Designing a nanobody against a Tox-REase-7 domain

The target is a Tox-REase-7 domain-containing protein from Tsukamurella spumae.

Target sequence: MWLAASDLNPVMHSRSGRAGKTLAQIQRNNAAGLEGANWLARNQYPGAIVDKAKFEIPGLGGRRVDILTQNLTAIEVKTGETAYASVRDQVAKDAILNQGAVQGVRSVEWVFMKSVFTGKGGPDQALINALNAAGIPWKVI

Starting nanobody, numbered sequentially along the chain: QVQLQESGGGLVQAGGSLRLSCAVSGISVSLAFNYWYRQAPGKQRELVAIILLGNYEVYADSAKGRFTISRDNTKNTVYLQMDNLKPEDTAVYYCNAQYRKTDYWGQGTQVTVSS

A model of the two together, with the target as the first chain:
Amino acid sequence: MWLAASDLNPVMHSRSGRAGKTLAQIQRNNAAGLEGANWLARNQYPGAIVDKAKFEIPGLGGRRVDILTQNLTAIEVKTGETAYASVRDQVAKDAILNQGAVQGVRSVEWVFMKSVFTGKGGPDQALINALNAAGIPWKVI
Amino acid sequence: QVQLQESGGGLVQAGGSLRLSCAVSGISVSLAFNYWYRQAPGKQRELVAIILLGNYEVYADSAKGRFTISRDNTKNTVYLQMDNLKPEDTAVYYCNAQYRKTDYWGQGTQVTVSS
Repeated sequence: MWLAASDLNPVMHSRSGRAGKTLAQIQRNNAAGLEGANWLARNQYPGAIVDKAKFEIPGLGGRRVDILTQNLTAIEVKTGETAYASVRDQVAKDAILNQGAVQGVRSVEWVFMKSVFTGKGGPDQALINALNAAGIPWKVI
Repeated sequence: QVQLQESGGGLVQAGGSLRLSCAVSGISVSLAFNYWYRQAPGKQRELVAIILLGNYEVYADSAKGRFTISRDNTKNTVYLQMDNLKPEDTAVYYCNAQYRKTDYWGQGTQVTVSS
């Protein structure tokens, strides 16, 4: 008998699933991230560029932003729980973008979306502290 | 009033070392992102290093492996240790503190590396 190795319900103990990061969790998080950015742009930011705007940060390399609004706000969209340790390089690059020092970006915001699978999402406290120090507005939706 | 004052610059021979200091008053360095930038004559200002909250260090490619940013919260001071200096490192070095989108700048300290 064939069981689907899927994210169907939380009581199923799949042969491929474990606590922590599985390949399936990584893939779903990546897909949910782009879907979250597309949804946010469609619903809140008409005319925004999704997933295509890239900027060069001198000395640190490139940064592709999830959404670039017509007002030149770069929006980073995170789905699920986000730890500062996993995004420190993005925060460093976005702190520089948020200064308005790179042509084409005036400011940065971060949006955290709850996971469609766990109902959980948002930054850990260390990430909150870092975003606040950089003056990067953030919200959880 | 937030103020930043750099010190420790000077003339050094190639291959030598210098340690720059940035004394900060008016805010705690532990609550800010702290930067070192440099500007050579006729060139645009460029990033050298960042120290983020949690003491995470980020370096520009030109600085990796040779320069080290750090801070001492009890002295409210940010440092840049520069080793194996090269003539192309000659520049005015500026510290910057970013807190709540406001940038605070020092007046700069000259570093000159002779061959």

All structures here, and every gain or loss in binding, are computed predictions that no measurement has confirmed.

Q: The binder's I50, in CDR2, lightly brushes the target's L60, A92 and I96. What happens with I50→V?

A: By the model, this variant is less likely to bind than the starting design. V50 has no consistent contact with the target, although the binder's Y35 now rests against the target's I96. Valine is one carbon shorter, and it probably falls short of a hydrophobic patch that isoleucine just reaches. The starting design stays as the best design so far.

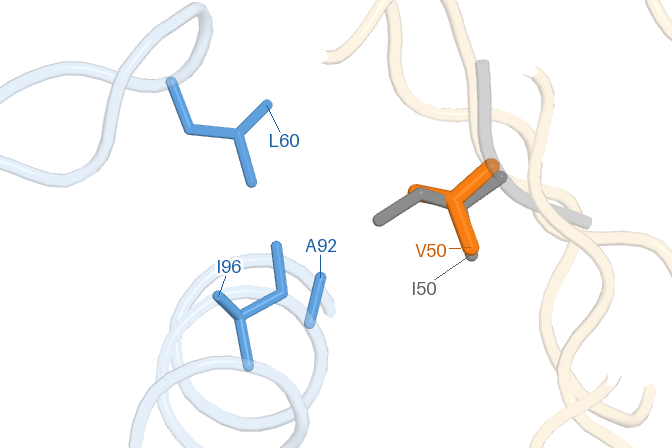
I50→V near the target's L60, A92 and I96, with the old side chain in gray, the new one in orange and target residues in blue. Here and below, any dashes link polar atoms that lie close in one sampled model; the discussion ignores those that don't recur across predictions.

Q: In CDR1, the binder's F33 lies against the target's V91, A95, A130, A133 and A134. How does F33→I fare?

A: The variant is about as likely to bind, by the model, and is not kept. Of those target residues, I33 holds on to A134 alone. Giving up so much contact at no clear cost suggests that the aromatic ring is dispensable on this alanine-rich surface.

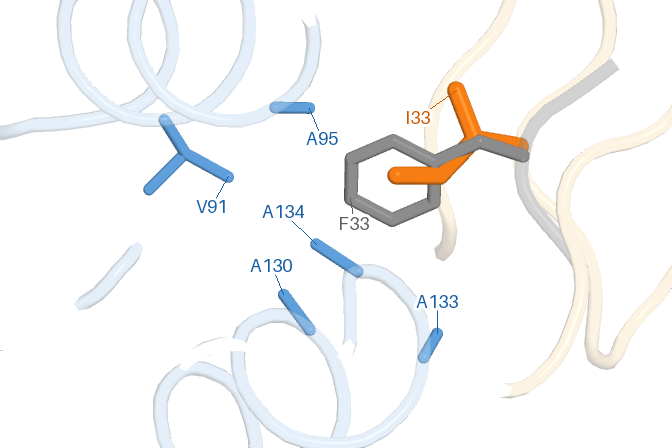
F33→I with the target's V91, A95, A130, A133 and A134.

Q: The binder's Y56, in CDR2, leans on the target's R88. What does Y56→E do?

A: The model makes binding far less likely. It cannot place the variant reliably, so there are no new contacts to read. Glutamate could in principle pair with arginine, but it gives up the broad ring that can lie along an arginine side chain, and it brings negative charge near the target's D89.

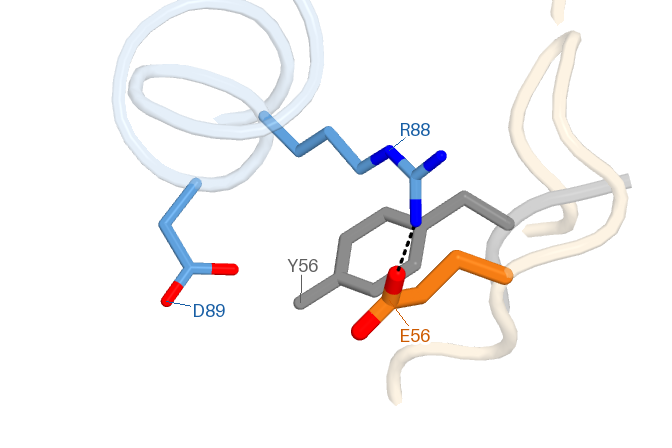
Y56→E beside the target's R88 and D89.

Q: The binder's Y35, in CDR1, only grazes the target's A95, I96 and Q99. What comes of Y35→Q?

A: This variant is less likely to bind, by the model, and its position on the target is uncertain. Even with light contact, tyrosine may cover the nonpolar A95 and I96 better than a smaller, polar glutamine can.

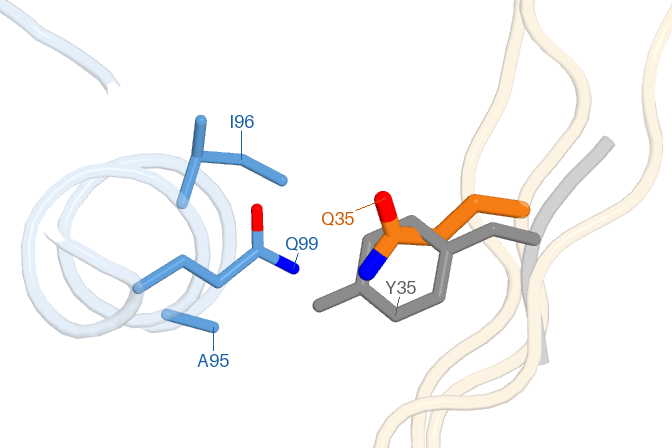
Y35→Q with the target's A95, I96 and Q99.

Q: Y56→F removes just the hydroxyl from the binder tyrosine that meets the target's R88. How does it compare with the best design so far?

A: Binding is predicted to be less likely, and no dependable pose emerges. The ring alone is apparently not enough. The hydroxyl may serve a polar partner such as the target's nearby D89, though the starting design shows no such bond.

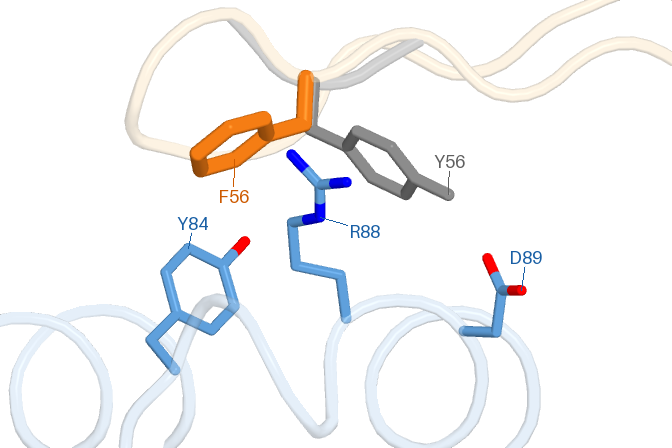
Y56→F among the target's Y84, R88 and D89.

Q: Y56→S puts a small side chain with a hydroxyl where the binder's ring meets the target's R88. What is the result?

A: By the model, the variant is less likely to bind, and its placement is unresolved. Serine probably can neither cover R88 nor hold its hydroxyl as far out as tyrosine does.

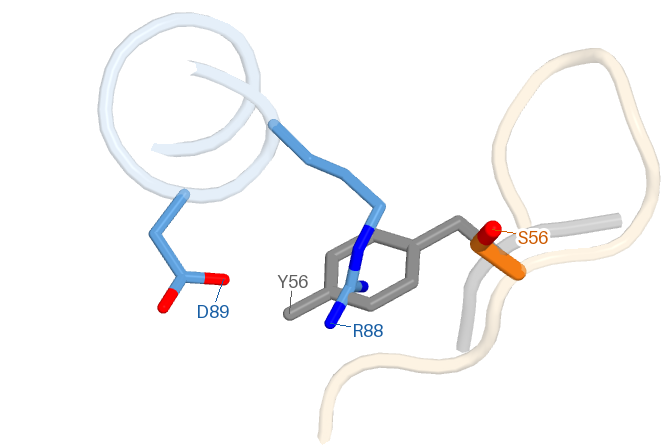
Y56→S beside the target's R88 and D89.

Q: What about Y56→D, which offers the target's R88 a short acidic side chain in place of the binder's tyrosine?

A: The variant is far less likely to bind, by the model, with no trustworthy pose. As with glutamate, a possible salt bridge does not seem to make up for the missing tyrosine.

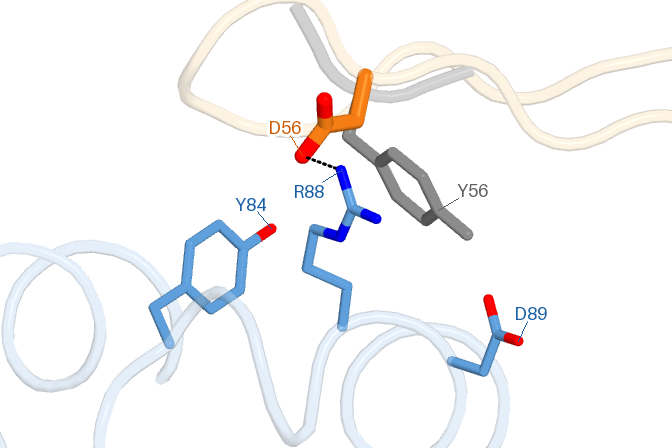
Y56→D among the target's Y84, R88 and D89.

Q: In CDR3, the binder's Q98 sits against the target's Q99 and hydrogen bonds both to it and to the backbone of the target's A134. How does Q98→W turn out?

A: Predicted binding becomes far less likely, and the model settles on no clear arrangement. Glutamine's slim amide can both donate and accept hydrogen bonds. Tryptophan can only donate, and it may be too bulky for this spot between two target helices.

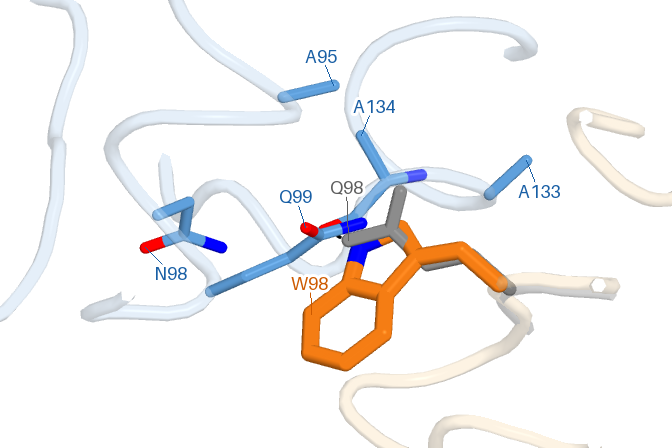
Q98→W with the target's A95, N98, Q99, A133 and A134.

Q: Y56→G removes the binder side chain that lies on the target's R88. Where does that leave the design?

A: It is far less likely to bind, by the model, and cannot be positioned with confidence. Glycine offers R88 nothing to rest against and may also loosen CDR2.

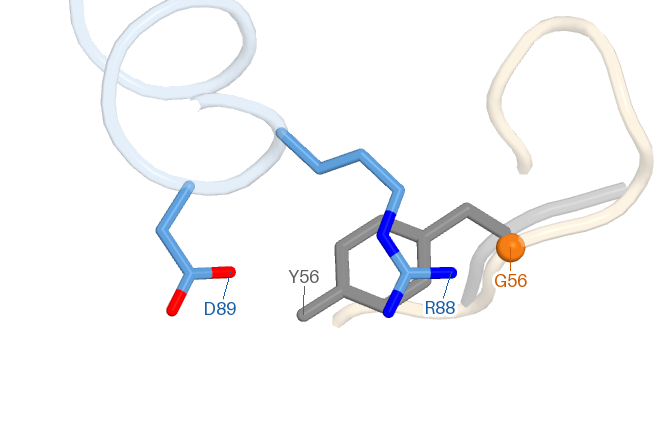
Y56→G beside the target's R88 and D89.

Q: Y56→R sets a long, positive binder side chain where tyrosine touches the target's R88. What does the model say?

A: It rates the variant far less likely to bind, and the pose is again unreliable. Repulsion from R88 may contribute, but acidic replacements do badly too. The simplest inference from all the substitutions here is that the site favors tyrosine's ring and hydroxyl together, and tolerates neither charge.

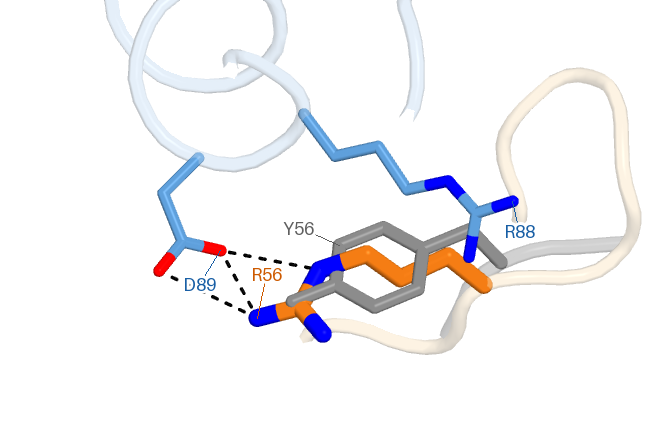
Y56→R beside the target's R88 and D89.

Q: The binder's Y59, in CDR2, makes only glancing contact with the target's G59 and L60. What follows from Y59→H?

A: The modelled chance of binding is essentially unchanged, and the variant is not kept. H59 skims the same residues, while the binder's Q98 loses its hydrogen bond to the target's A134 backbone. This side chain probably lies too far toward the edge of the interface to matter much.

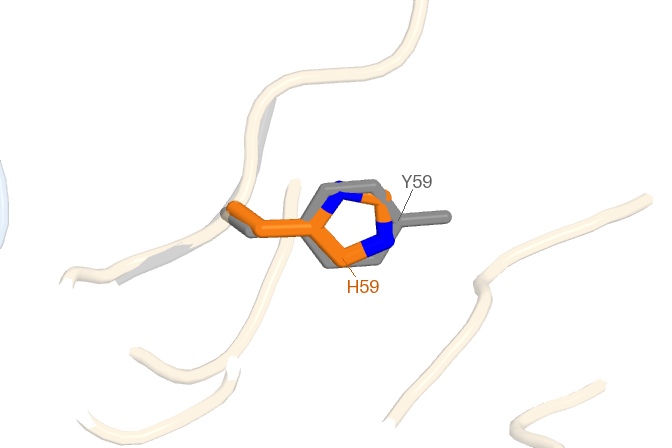
Y59→H, with no target residue close enough to be drawn.

Q: Y35→D places an acid where the binder's tyrosine brushes the target's A95, I96 and Q99. How does it do?

A: By the model, binding is far less likely, and the pose is too uncertain to interpret. Aspartate costs more than glutamine does here, plausibly because it is shorter still and puts a full charge beside a largely nonpolar patch.

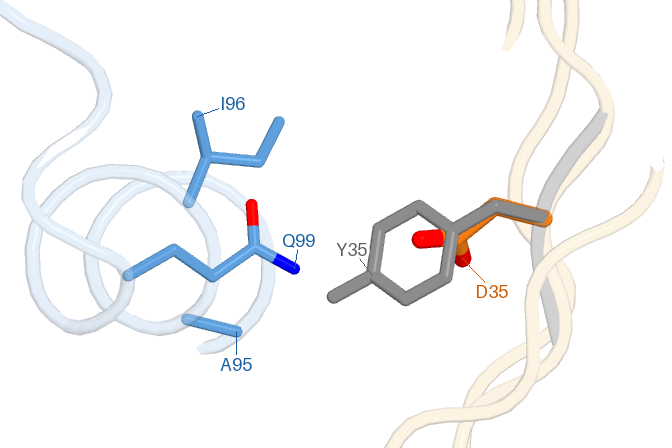
Y35→D, laid onto the earlier design's pose, with the target's A95, I96 and Q99.

Q: In CDR3, the binder's D103 touches the target's Q99 and hydrogen bonds to it. What is the effect of D103→Y?

A: This variant is far more likely to bind, by the model, and becomes the best design so far. Y103 lies against Q99 and trades the old hydrogen bond for one to the backbone of the target's N98. Elsewhere, the binder's L52 gains contact with the target's R88. The likely advantage is a longer reach and a broad, uncharged face to lay over Q99.

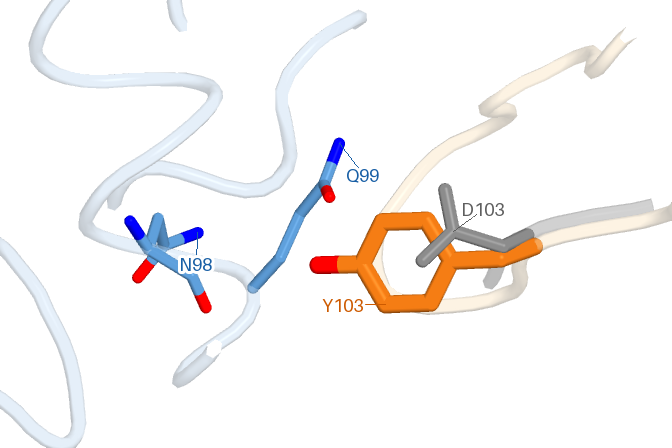
D103→Y with the target's N98 and Q99.

Q: With Y103 in place, the binder's L52, in CDR2, nestles against the target's R88 and A92. What does L52→Y bring?

A: The model finds it far less likely to bind than the best design so far. Y52 does make contacts, touching the target's Y84 and A92 and hydrogen bonding to Y84 and the R88 backbone, while the binder's L53 picks up the target's A126. But L53 leaves the target's A133, and Y103 loses its bond to the target's N98. The larger ring may push the binder out of its snug fit, which extra hydrogen bonds would not necessarily repay. L52 stays.

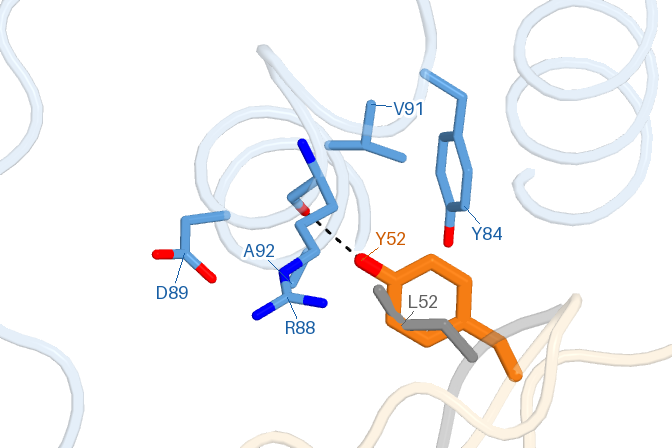
L52→Y among the target's Y84, R88, D89, V91 and A92.

Q: In the design carrying Y103, the binder's F33 still meets the target's V91, A95, A130, A133 and A134. What happens with F33→L?

A: Binding is more likely, by the model, and this variant is now the best design so far. L33 touches only A133 and A134. The binder's Y56 gains a hydrogen bond to the target's D89 and loses a contact with the target's Y84, and the binder's V58 reaches the target's A92. Y103 gives up its bond to the target's N98, so that bond appears optional.

A smaller side chain may let CDR2 settle more closely. Isoleucine's neutral result could reflect its different branching, but it was tested without Y103, so the two are not directly comparable.

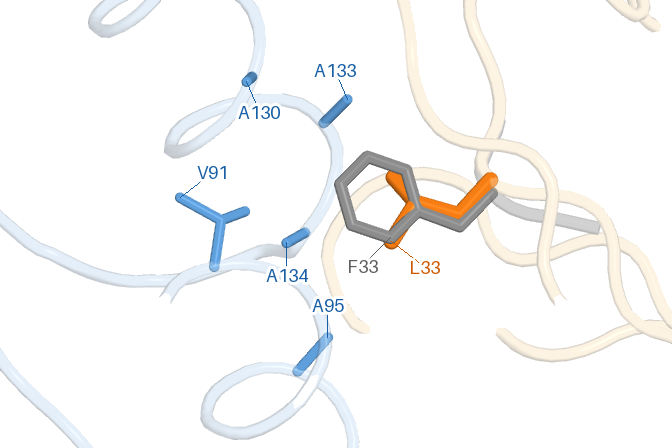
F33→L with the target's V91, A95, A130, A133 and A134.

Q: The binder's G54, in CDR2, has no lasting contact with the target. What does G54→E do to the design with L33 and Y103?

A: By the model, the variant is more likely to bind, and the substitution is kept. E54 lies against the target's Y84. No salt bridge appears, so the gain may come from having a side chain that reaches the ring, with the charge left exposed to water.

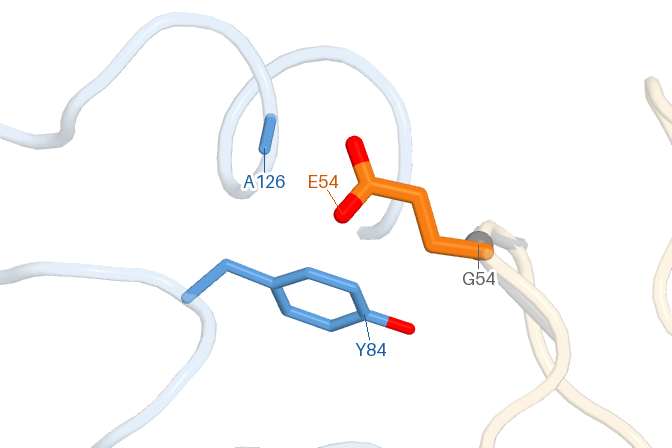
G54→E near the target's Y84 and A126.

That variant is the best design overall. It carries F33→L/G54→E/D103→Y and is far more likely to bind than the starting design, by the model, with a confidently predicted interface.

Final sequence: QVQLQESGGGLVQAGGSLRLSCAVSGISVSLALNYWYRQAPGKQRELVAIILLENYEVYADSAKGRFTISRDNTKNTVYLQMDNLKPEDTAVYYCNAQYRKTYYWGQGTQVTVSS

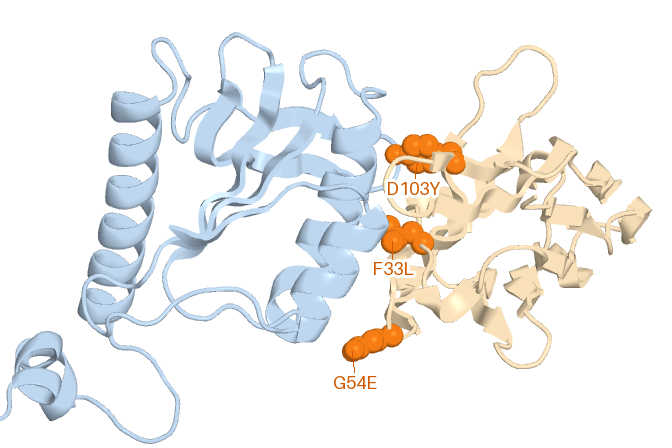
The final complex, with the target in pale blue, the binder in pale orange and the side chains that differ from the start as orange spheres.

The predictions favor a binder that covers this target's mostly helical surface with well-fitted hydrophobic side chains and a few hydrogen bonds. In CDR2, they favor tyrosine at 56 against the target's R88 and D89, leucine at 52 against R88 and A92, and isoleucine at 50 to reach I96. At 54, glutamate beside the target's Y84 does better than glycine. In CDR1, leucine at 33 suits the target's A133 and A134, and tyrosine at 35 covers I96. In CDR3, the favored residues are glutamine at 98, bonded to the target's A134 backbone, and tyrosine at 103 over the target's Q99, which gives the largest predicted gain.

The binder's L47, L53, V58, A60, D61 and R100 also contact the target, the last two through backbone hydrogen bonds, but none was varied. The predictions argue against extra bulk at binder positions 52 and 98, a shorter side chain at 50, a small polar or acidic residue at 35, and every replacement tried for Y56, especially glycine and the charged ones.